# Mutations in a nanobody designed against a Leptospira XRE family transcriptional regulator

Target sequence: MDYDPILKSIIQKIRNLRESRDMSQESVAGLEVSLRIYQKIEAGKGMPSLKTLLIIADSLGIHPKELLDVPLLRDRPLKKEFPKRKRQRVLEKKPELPLKKKTTKK

Starting nanobody sequence: QWQLVESGGGLVQAGGSLRLSCTASGFDFDRARMGWYRQTAGNEREWVAFILSTGIPLYADSVKGRFTISRDNAKNTVYLQMNSLKPEDTAVYYCAASIPLEGLYSWGQGTPVTVSS

Modelled complex:
């Protein structure tokens, strides 16, 4: 599967937050995620589970919803809640609140 | 100095219950992520449950529905209620604490749990 740009943005946000807090990858991975798994995630070579994202957010001291506040998700209307993959035959499993695209956010 | 002291381990028959306690001192418990891990001889320590500083609990699939983690910030204590115990739950159980922003990571000494068939 090709990682879509949304995941890449989330990973880049995680890296930026870690670096701005002067934290090592080992510190963010904590006791719960192996360093090897964390390093693969930051390198774009591993898909983080929801559990792993919750651990990362907790380590970074942020609410987990902040990890989803990335450009491709912000301000997306709810009416487009399912991805437009109807052209494919295999069903897979496939939308912000308008966020105020500013530097802050919250 | 920060310390973690576990208690509540012991011998119990399959289907029984135990409650582990871990009391913390020397660090800001309210900001800590607390957890329980277990280890059998010859194996790596495995994650069982943890509870975020906000009180949100997460569980390993092998214990979900049977174990409950909770914290009492007023007593600086985290608990693991273990119900419907199975022989495969036999291990040394370790309390763990972390505040990653402060570089704090600590383990307790472990409390043995034996579940007889």
């Amino acid at each position: 599967m090709d990682y879509d740009p949304i995941l890449k943005s989330i990973i880049q946000k995680i890296r930026n937050l870690r670096e701005s807090r002067d934290m090592s990858q080992e510190s963010v991975a904590g006791l719960e995620v192996s360093l090897r798994i964390y390093q693969k995630i930051e390198a774009g070579k591993g898909m983080p589970s929801l559990k792993t994202l919750l651990i990362i957010a907790d380590s970074l001291g942020i609410h987990p919803k902040e990890l989803l506040d990335v450009p491709l998700l912000r301000d997306r209307p709810l009416k487009k809640e399912f991805p437009k993959r109807k052209r494919q035959r295999v069903l897979e499993k496939k939308p912000e609140l308008p966020l105020k695209k500013k530097t802050t956010k919250k | 100095q920060w310390q973690l002291v576990e208690s509540g381990g012991g011998l119990v028959q399959a289907g029984g219950s135990l409650r582990l306690s871990c009391t913390a001192s020397g660090f800001d418990f309210d900001r800590a992520r607390m957890g329980w891990y277990r280890q059998t001889a010859g194996n790596e320590r495995e994650w069982v449950a943890f509870i975020l500083s906000t009180g949100i609990p997460l569980y390993a699939d092998s214990v979900k529905g049977r174990f409950t983690i909770s914290r009492d910030n007023a007593k600086n204590t985290v608990y693991l209620q273990m119900n419907s115990l199975k022989p495969e739950d036999t291990a040394v159980y370790y309390c763990a604490a972390s505040i990653p922003l402060e570089g704090l990571y600590s383990w307790g000494q472990g409390t043995p749990v034996t579940v007889s068939s």

The site on this XRE family regulator comprised helical and loop residues in two stretches, Arg21 to Glu32 and Lys51 to Ser59. It offered acidic side chains, including Glu32 and Asp58, alongside the nonpolar Met23, Leu31, Leu54 and Ile55. All structures and outcomes were computed, and none was measured experimentally.

Each round mutated the best binder so far, called the parent. Numbering ran sequentially along each chain and did not follow an antibody scheme.

## Round 1: phenylalanine 50 to arginine, serine 53 to glutamate, tyrosine 59 to asparagine, leucine 101 to asparagine

Binder Phe50 rested against target Glu32 and Ile55, and Leu101 against target Arg21 and Met23. Ser53 and Tyr59 only grazed target Asp58 and Lys51, respectively. The mutations were predicted to render the binder far less potent at binding than the parent, which was kept. The variant could not be placed reliably. Lost nonpolar packing, or a glutamate near the acidic Asp58, may have contributed.

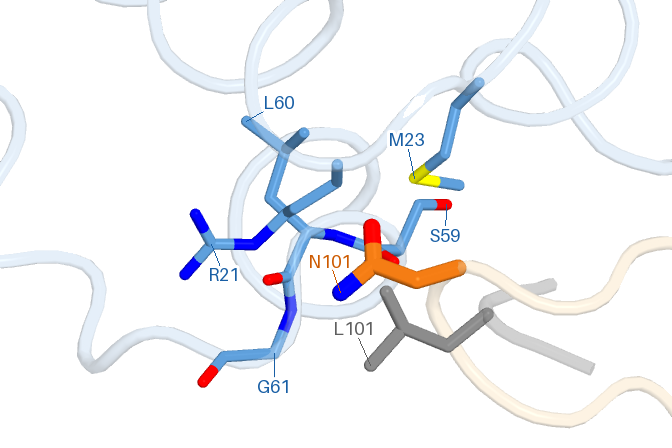
Leucine 101 to asparagine, overlaid on the parent's pose near target Arg21 and Met23, with the old side chain gray, the new one orange and target residues blue. In every panel, a dashed line is a polar contact in that particular model; the text follows the consensus of the predictions, so the two can differ.

## Round 2: tyrosine 105 to asparagine

Tyr105, in the binder's CDR3 loop, hydrogen-bonded to the backbone of target Ser27 and lay against Gly30 and Leu31. Introduced here, asparagine was a neutral change for predicted binding, and the parent stayed. Asn105 made no lasting target contact, suggesting that the tyrosine's interactions were dispensable.

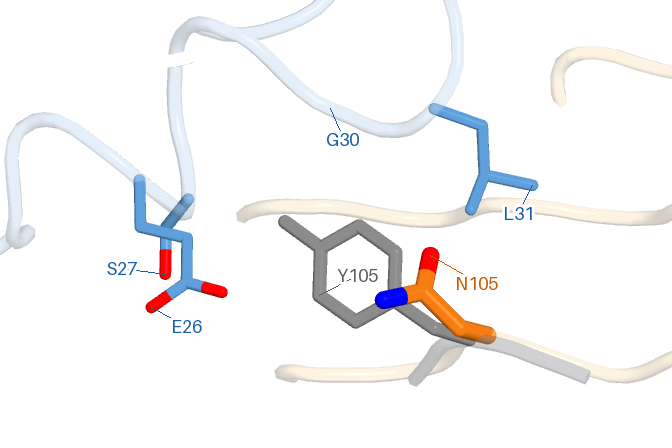
Tyrosine 105 to asparagine, with target Ser27, Gly30 and Leu31.

## Round 3: leucine 58 to phenylalanine, serine 98 to tyrosine

Leu58, in the binder's CDR2, contacted target Lys51, while Ser98 in CDR3 scarcely reached target Glu32. In the model, the pair seemed favorable to binding, and the variant became the parent.

Phe58 covered target Leu54 as well as Lys51. Tyr98 hydrogen-bonded to the target's Ser27 backbone and rested on Gly30. Meanwhile, binder Tyr105 lost its bond to that backbone, and Trp47 lost contact with target Lys51. The larger aromatic side chains probably reached more target surface, although neither was tested alone.

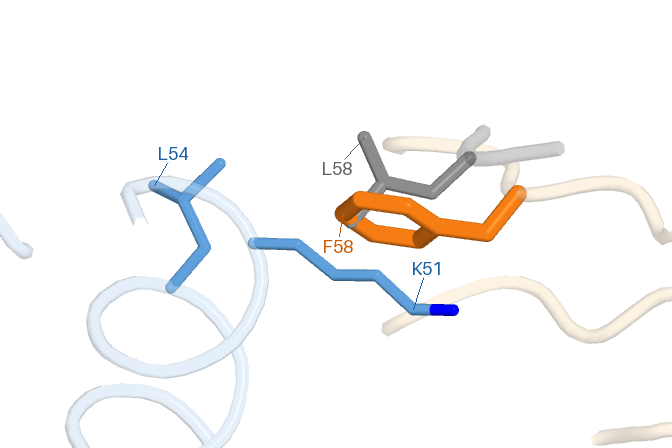
Leucine 58 to phenylalanine, with target Lys51 and Leu54.

## Round 4: arginine 33 to lysine, proline 100 to tyrosine, leucine 101 to methionine, tyrosine 105 to histidine

Arg33, in the binder's CDR1, formed salt bridges with target Glu32 and Asp58 and hydrogen bonds with Ser59 and the Ile55 backbone. Binder Pro100 touched target Ser59, Leu101 met target Arg21 and Met23, and Tyr105 met target Leu31. The computed verdict was greatly worsened binding, so the parent remained. No dependable complex emerged. Lysine keeps the charge but may not span as many partners as arginine's broad guanidinium group, though the CDR3 mutations could also have been responsible.

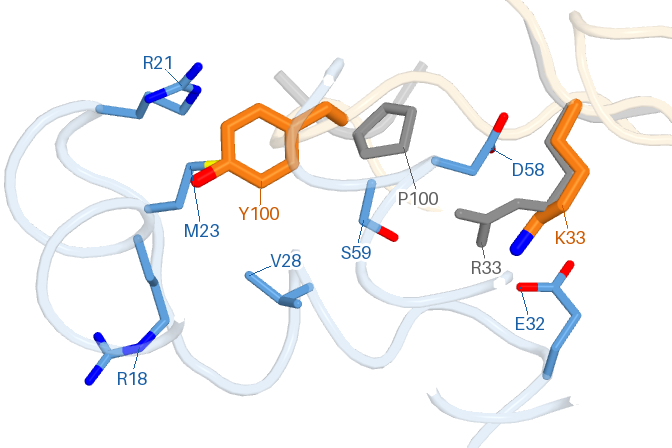
Arginine 33 to lysine and proline 100 to tyrosine, overlaid on the parent's pose near target Glu32, Asp58 and Ser59.

## Round 5: arginine 31 to lysine, threonine 54 to serine, tyrosine 98 to asparagine, tyrosine 105 to aspartate

Binder Arg31 had no stable target partner, and Thr54 brushed target Asp58. Tyr98 engaged target Ser27 and Gly30, and Tyr105 target Leu31. The binder bearing these mutations was predicted to engage the target about as tightly as the parent, which was retained.

The new residues touched the target faintly at most, but binder Tyr37 gained a hydrogen bond to target Glu32. That bond may have offset the lost aromatic contacts.

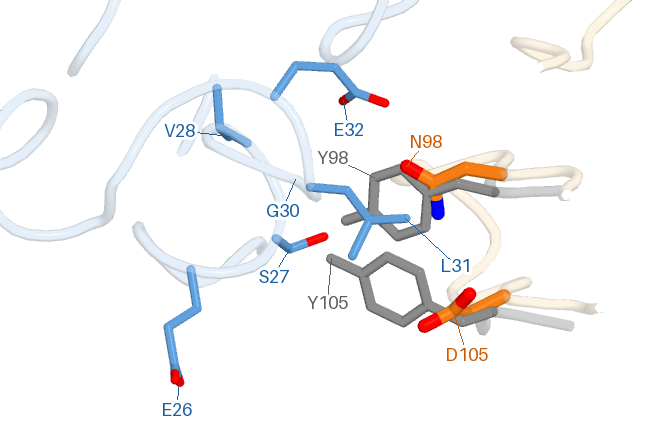
Tyrosine 98 to asparagine and tyrosine 105 to aspartate, with target Ser27, Gly30, Leu31 and Glu32.

## Round 6: glycine 103 to asparagine

Gly103, in the binder's CDR3, lay just within reach of target Ser27. The variant was a predicted hit comparable to the parent and was not carried forward. Asn103 pressed against Ser27 and hydrogen-bonded to it, but binder Trp107 lost contact with target Leu31, perhaps cancelling the gain.

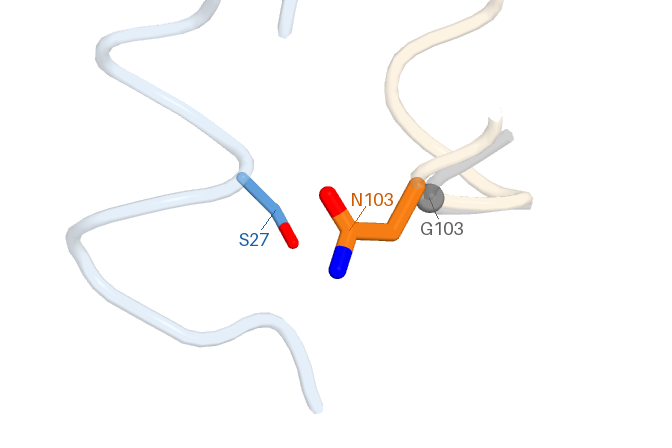
Glycine 103 to asparagine, with target Ser27.

## Round 7: tyrosine 105 to serine

Binder Tyr105 leaned on target Leu31. Serine was expected to leave the binder about as potent at binding as the parent, which stayed. Ser105 still reached Leu31, and binder Tyr98 joined it there, while Tyr37 lost contact with target Leu31 and Leu101 with target Arg21. A ring at position 105 again appeared unnecessary.

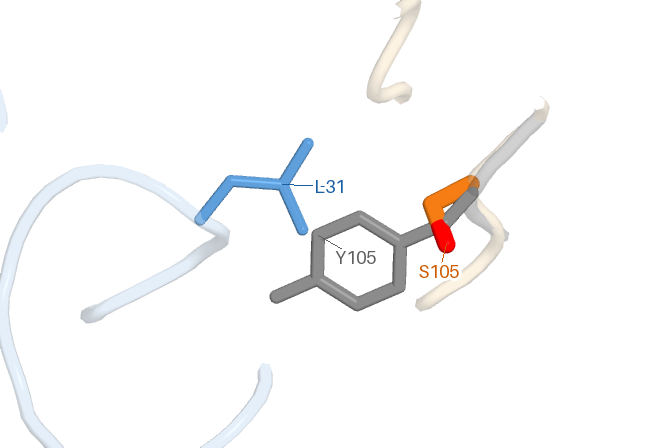
Tyrosine 105 to serine beside target Leu31, with the parent overlaid on the variant's pose.

## Round 8: tyrosine 98 to valine, leucine 101 to tyrosine

Binder Tyr98 bonded to the target's Ser27 backbone and covered Gly30, while Leu101 met target Arg21 and Met23. Together, the mutations were a setback for predicted binding and were dropped.

Val98 contacted only target Leu31, and Tyr101 only target Arg21. Binder Arg33 also lost its bond to the target's Ile55 backbone, and Leu52 its contact with target Leu54. Because Tyr98 had been replaced without cost in round 5, the cause may have been the mutation at 101 or the absence of a compensating bond.

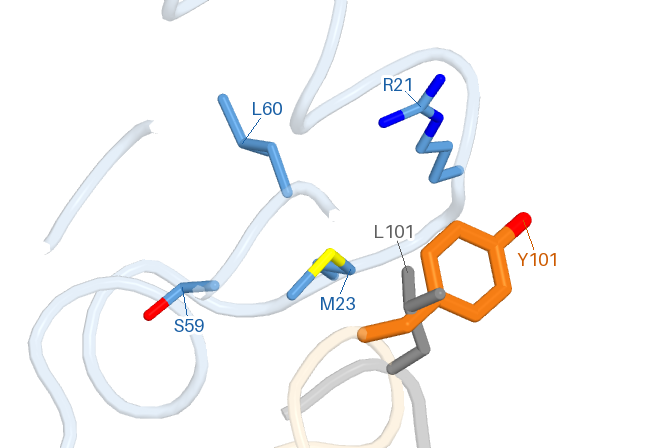
Leucine 101 to tyrosine, with target Arg21 and Met23.

## Round 9: arginine 33 to tyrosine, threonine 54 to histidine, phenylalanine 58 to aspartate, tyrosine 98 to serine

Binder Arg33 bridged target Glu32 and Asp58, and Thr54 skirted the latter. Phe58 covered target Lys51 and Leu54, and Tyr98 target Ser27 and Gly30. In the calculation, the set seemed highly unfavorable to binding, and the parent was kept. The binding geometry was left uncertain. Removing the salt bridges together with aromatic packing plausibly left too little to anchor the nanobody.

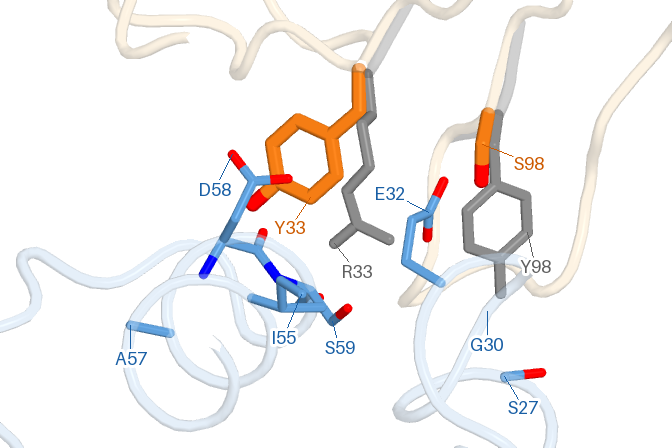
Arginine 33 to tyrosine and tyrosine 98 to serine, overlaid on the parent's pose near target Ser27, Glu32 and Asp58.

## Round 10: arginine 33 to leucine, phenylalanine 50 to arginine

Binder Arg33 paired with target Glu32 and Asp58, and Phe50 lay across target Glu32, Lys51 and Ile55. Predicted binding worsened sharply, and both mutations were discarded. The model gave no trustworthy placement. Leucine cannot form salt bridges, and an arginine at 50 apparently did not compensate, perhaps because it faced the positive Lys51 and nonpolar Ile55.

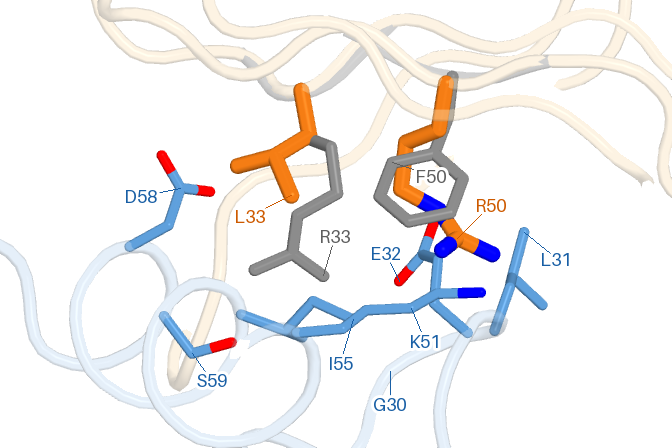
Arginine 33 to leucine and phenylalanine 50 to arginine, overlaid on the parent's pose near target Glu32, Lys51, Ile55 and Asp58.

## Round 11: arginine 33 to tyrosine, phenylalanine 58 to serine

Binder Arg33 held the same acidic pair, and Phe58 sat against target Lys51 and Leu54. The variant was modelled as engaging the target far less tightly than the parent, which remained. Its contacts could not be assigned with confidence. Loss of the charge, of the ring at 58, or of both was the likely cause.

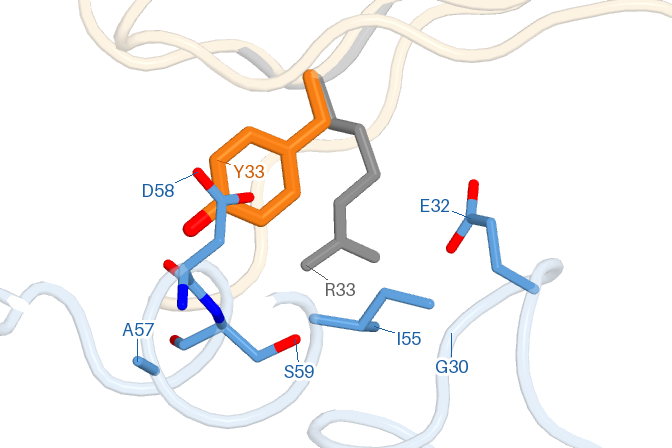
Arginine 33 to tyrosine, overlaid on the parent's pose near target Glu32, Asp58 and Ser59.

## Round 12: serine 53 to threonine

In this parent, CDR2 residue Ser53 hydrogen-bonded to target Asp58 through both backbone and side chain. The binder with threonine was a stronger predicted hit and became the parent.

Thr53 preserved those bonds and added packing against Asp58. Binder Tyr98 gained contact with target Leu31 as Tyr37 and Trp107 lost it. Threonine's extra methyl group probably tightened the fit without sacrificing the hydroxyl.

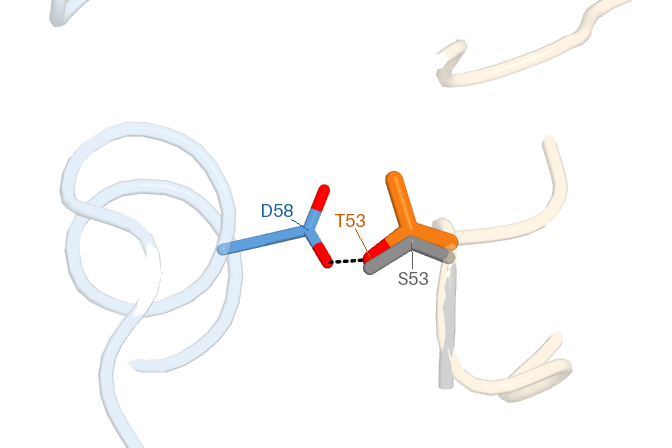
Serine 53 to threonine, with target Asp58.

## Round 13: threonine 54 to aspartate, tyrosine 105 to arginine

Binder Thr54 lightly touched target Asp58, and Tyr105 rested on target Leu31. The mutations were predicted to render the binder much less potent at binding, and the parent stayed.

The binder shifted on the target. Arg105 kept the Leu31 contact and formed a salt bridge with target Glu26, but Asp54 sat close to the like-charged Asp58. Since position 105 had tolerated several replacements, this repulsion was the likelier cause.

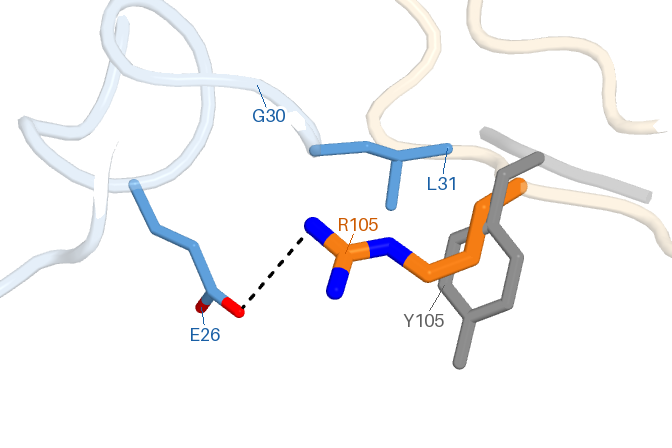
Tyrosine 105 to arginine, with target Glu26, Gly30 and Leu31.

## Round 14: arginine 33 to histidine, threonine 54 to arginine, alanine 97 to methionine, proline 100 to serine

Binder Arg33 engaged target Glu32, Asp58 and Ser59. Thr54 grazed target Asp58, Pro100 met target Ser59, and Ala97 had no persistent target contact. This combination was a large setback for computed binding and was not kept. No reliable arrangement was found. Histidine, shorter and mostly uncharged, probably could not sustain the salt bridges, although its effect was not isolated.

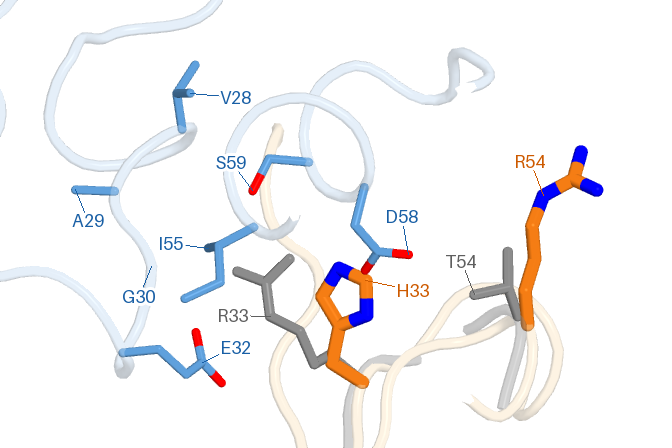
Arginine 33 to histidine and threonine 54 to arginine, overlaid on the parent's pose near target Glu32, Asp58 and Ser59.

## Round 15: tyrosine 105 to serine

Binder Tyr105 still contacted target Leu31 in the parent carrying Thr53. Placed there, serine seemed inconsequential for predicted binding, and the parent was unchanged. Ser105 maintained the contact, which evidently did not require a large side chain.

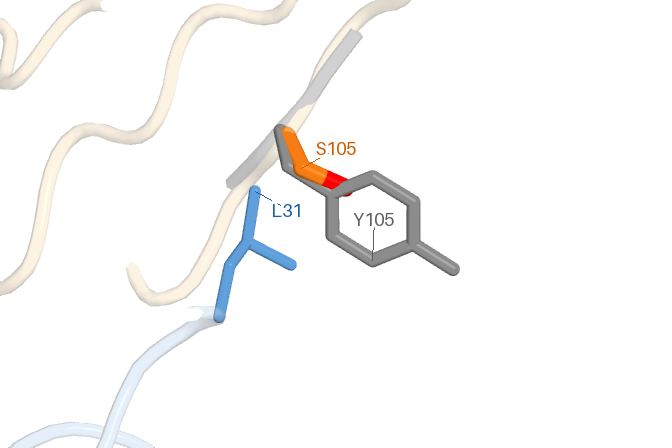
Tyrosine 105 to serine, with target Leu31.

## Round 16: threonine 53 to arginine, tyrosine 98 to leucine

Binder Thr53 bonded to and nestled against target Asp58. Tyr98 bonded to the target's Ser27 backbone and spanned Ser27, Gly30 and Leu31. The modelled verdict was worsened binding, so the parent remained.

The binder moved, leaving Arg53 in only marginal contact with target Asp58 and Gly61. Leu98 kept target Gly30 and Leu31 but lost Ser27. An opposite charge near Asp58 was apparently no substitute for well-placed hydrogen bonds, though either mutation could have caused the decline.

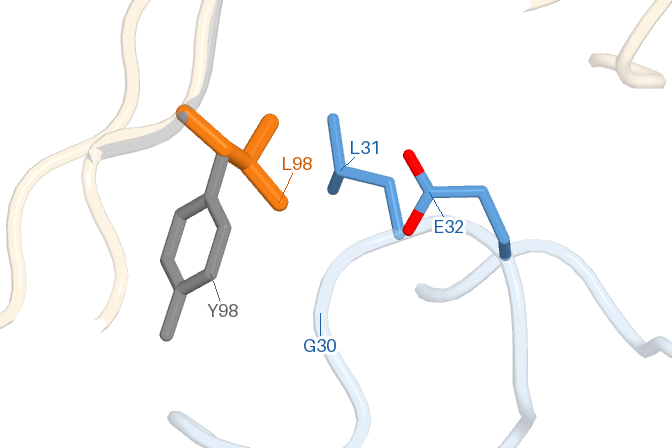
Tyrosine 98 to leucine near target Gly30, Leu31 and Glu32, with the parent overlaid on the variant's pose.

## Round 17: threonine 53 to serine, tyrosine 98 to leucine, proline 100 to threonine, leucine 101 to methionine

Binder Thr53 and Tyr98 made the contacts just described, while Pro100 met target Ser59 and Leu101 target Met23. The binder bearing these mutations was expected to engage the target far less tightly than the parent, which was retained.

In a shifted pose, Ser53 kept its bonds to target Asp58 but not the packing, and Leu98 contacted only target Gly30. Thr100 met target Asp58, Met101 touched target Gly61 and made a backbone-to-backbone bond with Ser59, and binder Trp107 regained target Leu31. Replacing the rigid proline may have let CDR3 rearrange, compounding the loss of threonine's benefit at 53.

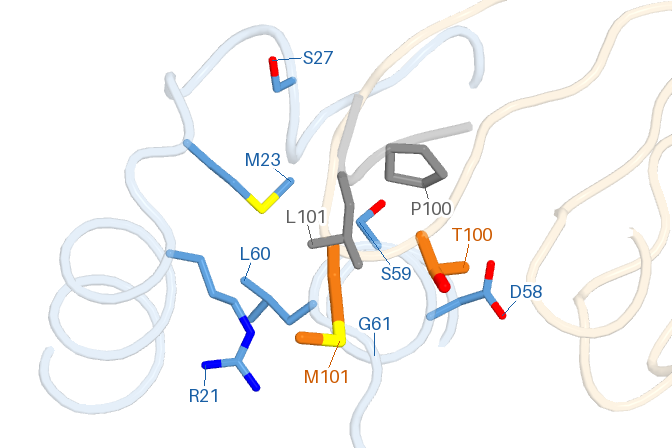
Leucine 101 to methionine and proline 100 to threonine, with target Met23, Asp58, Ser59 and Gly61.

## Round 18: threonine 54 to serine, glycine 103 to asparagine, leucine 104 to arginine, tyrosine 105 to serine

Binder Thr54 and Gly103 brushed target Asp58 and Ser27, respectively. Leu104 had no consistent target partner, and Tyr105 lay on target Leu31. The variant was a stronger predicted hit than the parent and replaced it.

Asn103 settled against target Ser27, Ser105 kept target Leu31, Ser54 remained marginal, and Arg104 found no regular partner. Asn103 and Ser105 had each been neutral alone, and Ser54 had belonged to a neutral set, so the contacts did not clearly explain the gain.

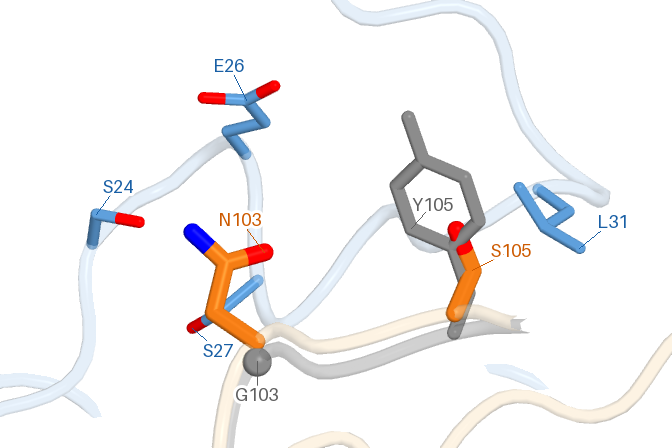
Glycine 103 to asparagine and tyrosine 105 to serine, with target Ser27 and Leu31.

## The final design

The variant from round 18 was the best overall, with a confidently modelled interface and far better predicted binding than the start. It carried forward Thr53, Ser54, Phe58, Tyr98, Asn103, Arg104 and Ser105.

Final nanobody sequence: QWQLVESGGGLVQAGGSLRLSCTASGFDFDRARMGWYRQTAGNEREWVAFILTSGIPFYADSVKGRFTISRDNAKNTVYLQMNSLKPEDTAVYYCAAYIPLENRSSWGQGTPVTVSS

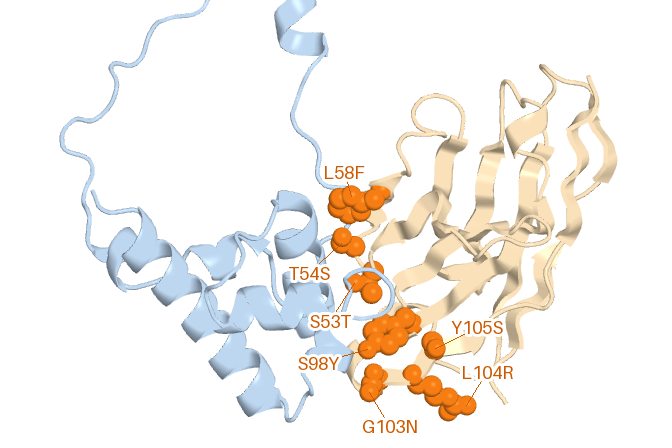
The whole final complex, with the target pale blue, the binder pale orange and side chains that differ from the start as orange spheres.

## What the predictions favored

The predictions favored arginine at binder position 33, bridging target Glu32 and Asp58. Every variant lacking it fared far worse, though all carried other mutations. At 53 they favored threonine, which combined hydrogen bonding and packing at target Asp58 and was the only mutation to help on its own.

Around this polar center, they favored nonpolar binder residues Phe50, Leu52 and Phe58 over target Lys51, Leu54 and Ile55, with Pro100 against target Ser59 and Leu101 against target Met23. Binder Tyr98 suited target Ser27, Gly30 and Leu31, although it was replaceable in one combination. Position 105 accepted small polar residues, and 54 accepted serine or threonine.

Largely on the evidence of combined mutations, the predictions argued against acidic side chains near target Asp58, arginine at binder position 50 or 53, small polar replacements for Phe58, and the loss of Pro100 or Leu101.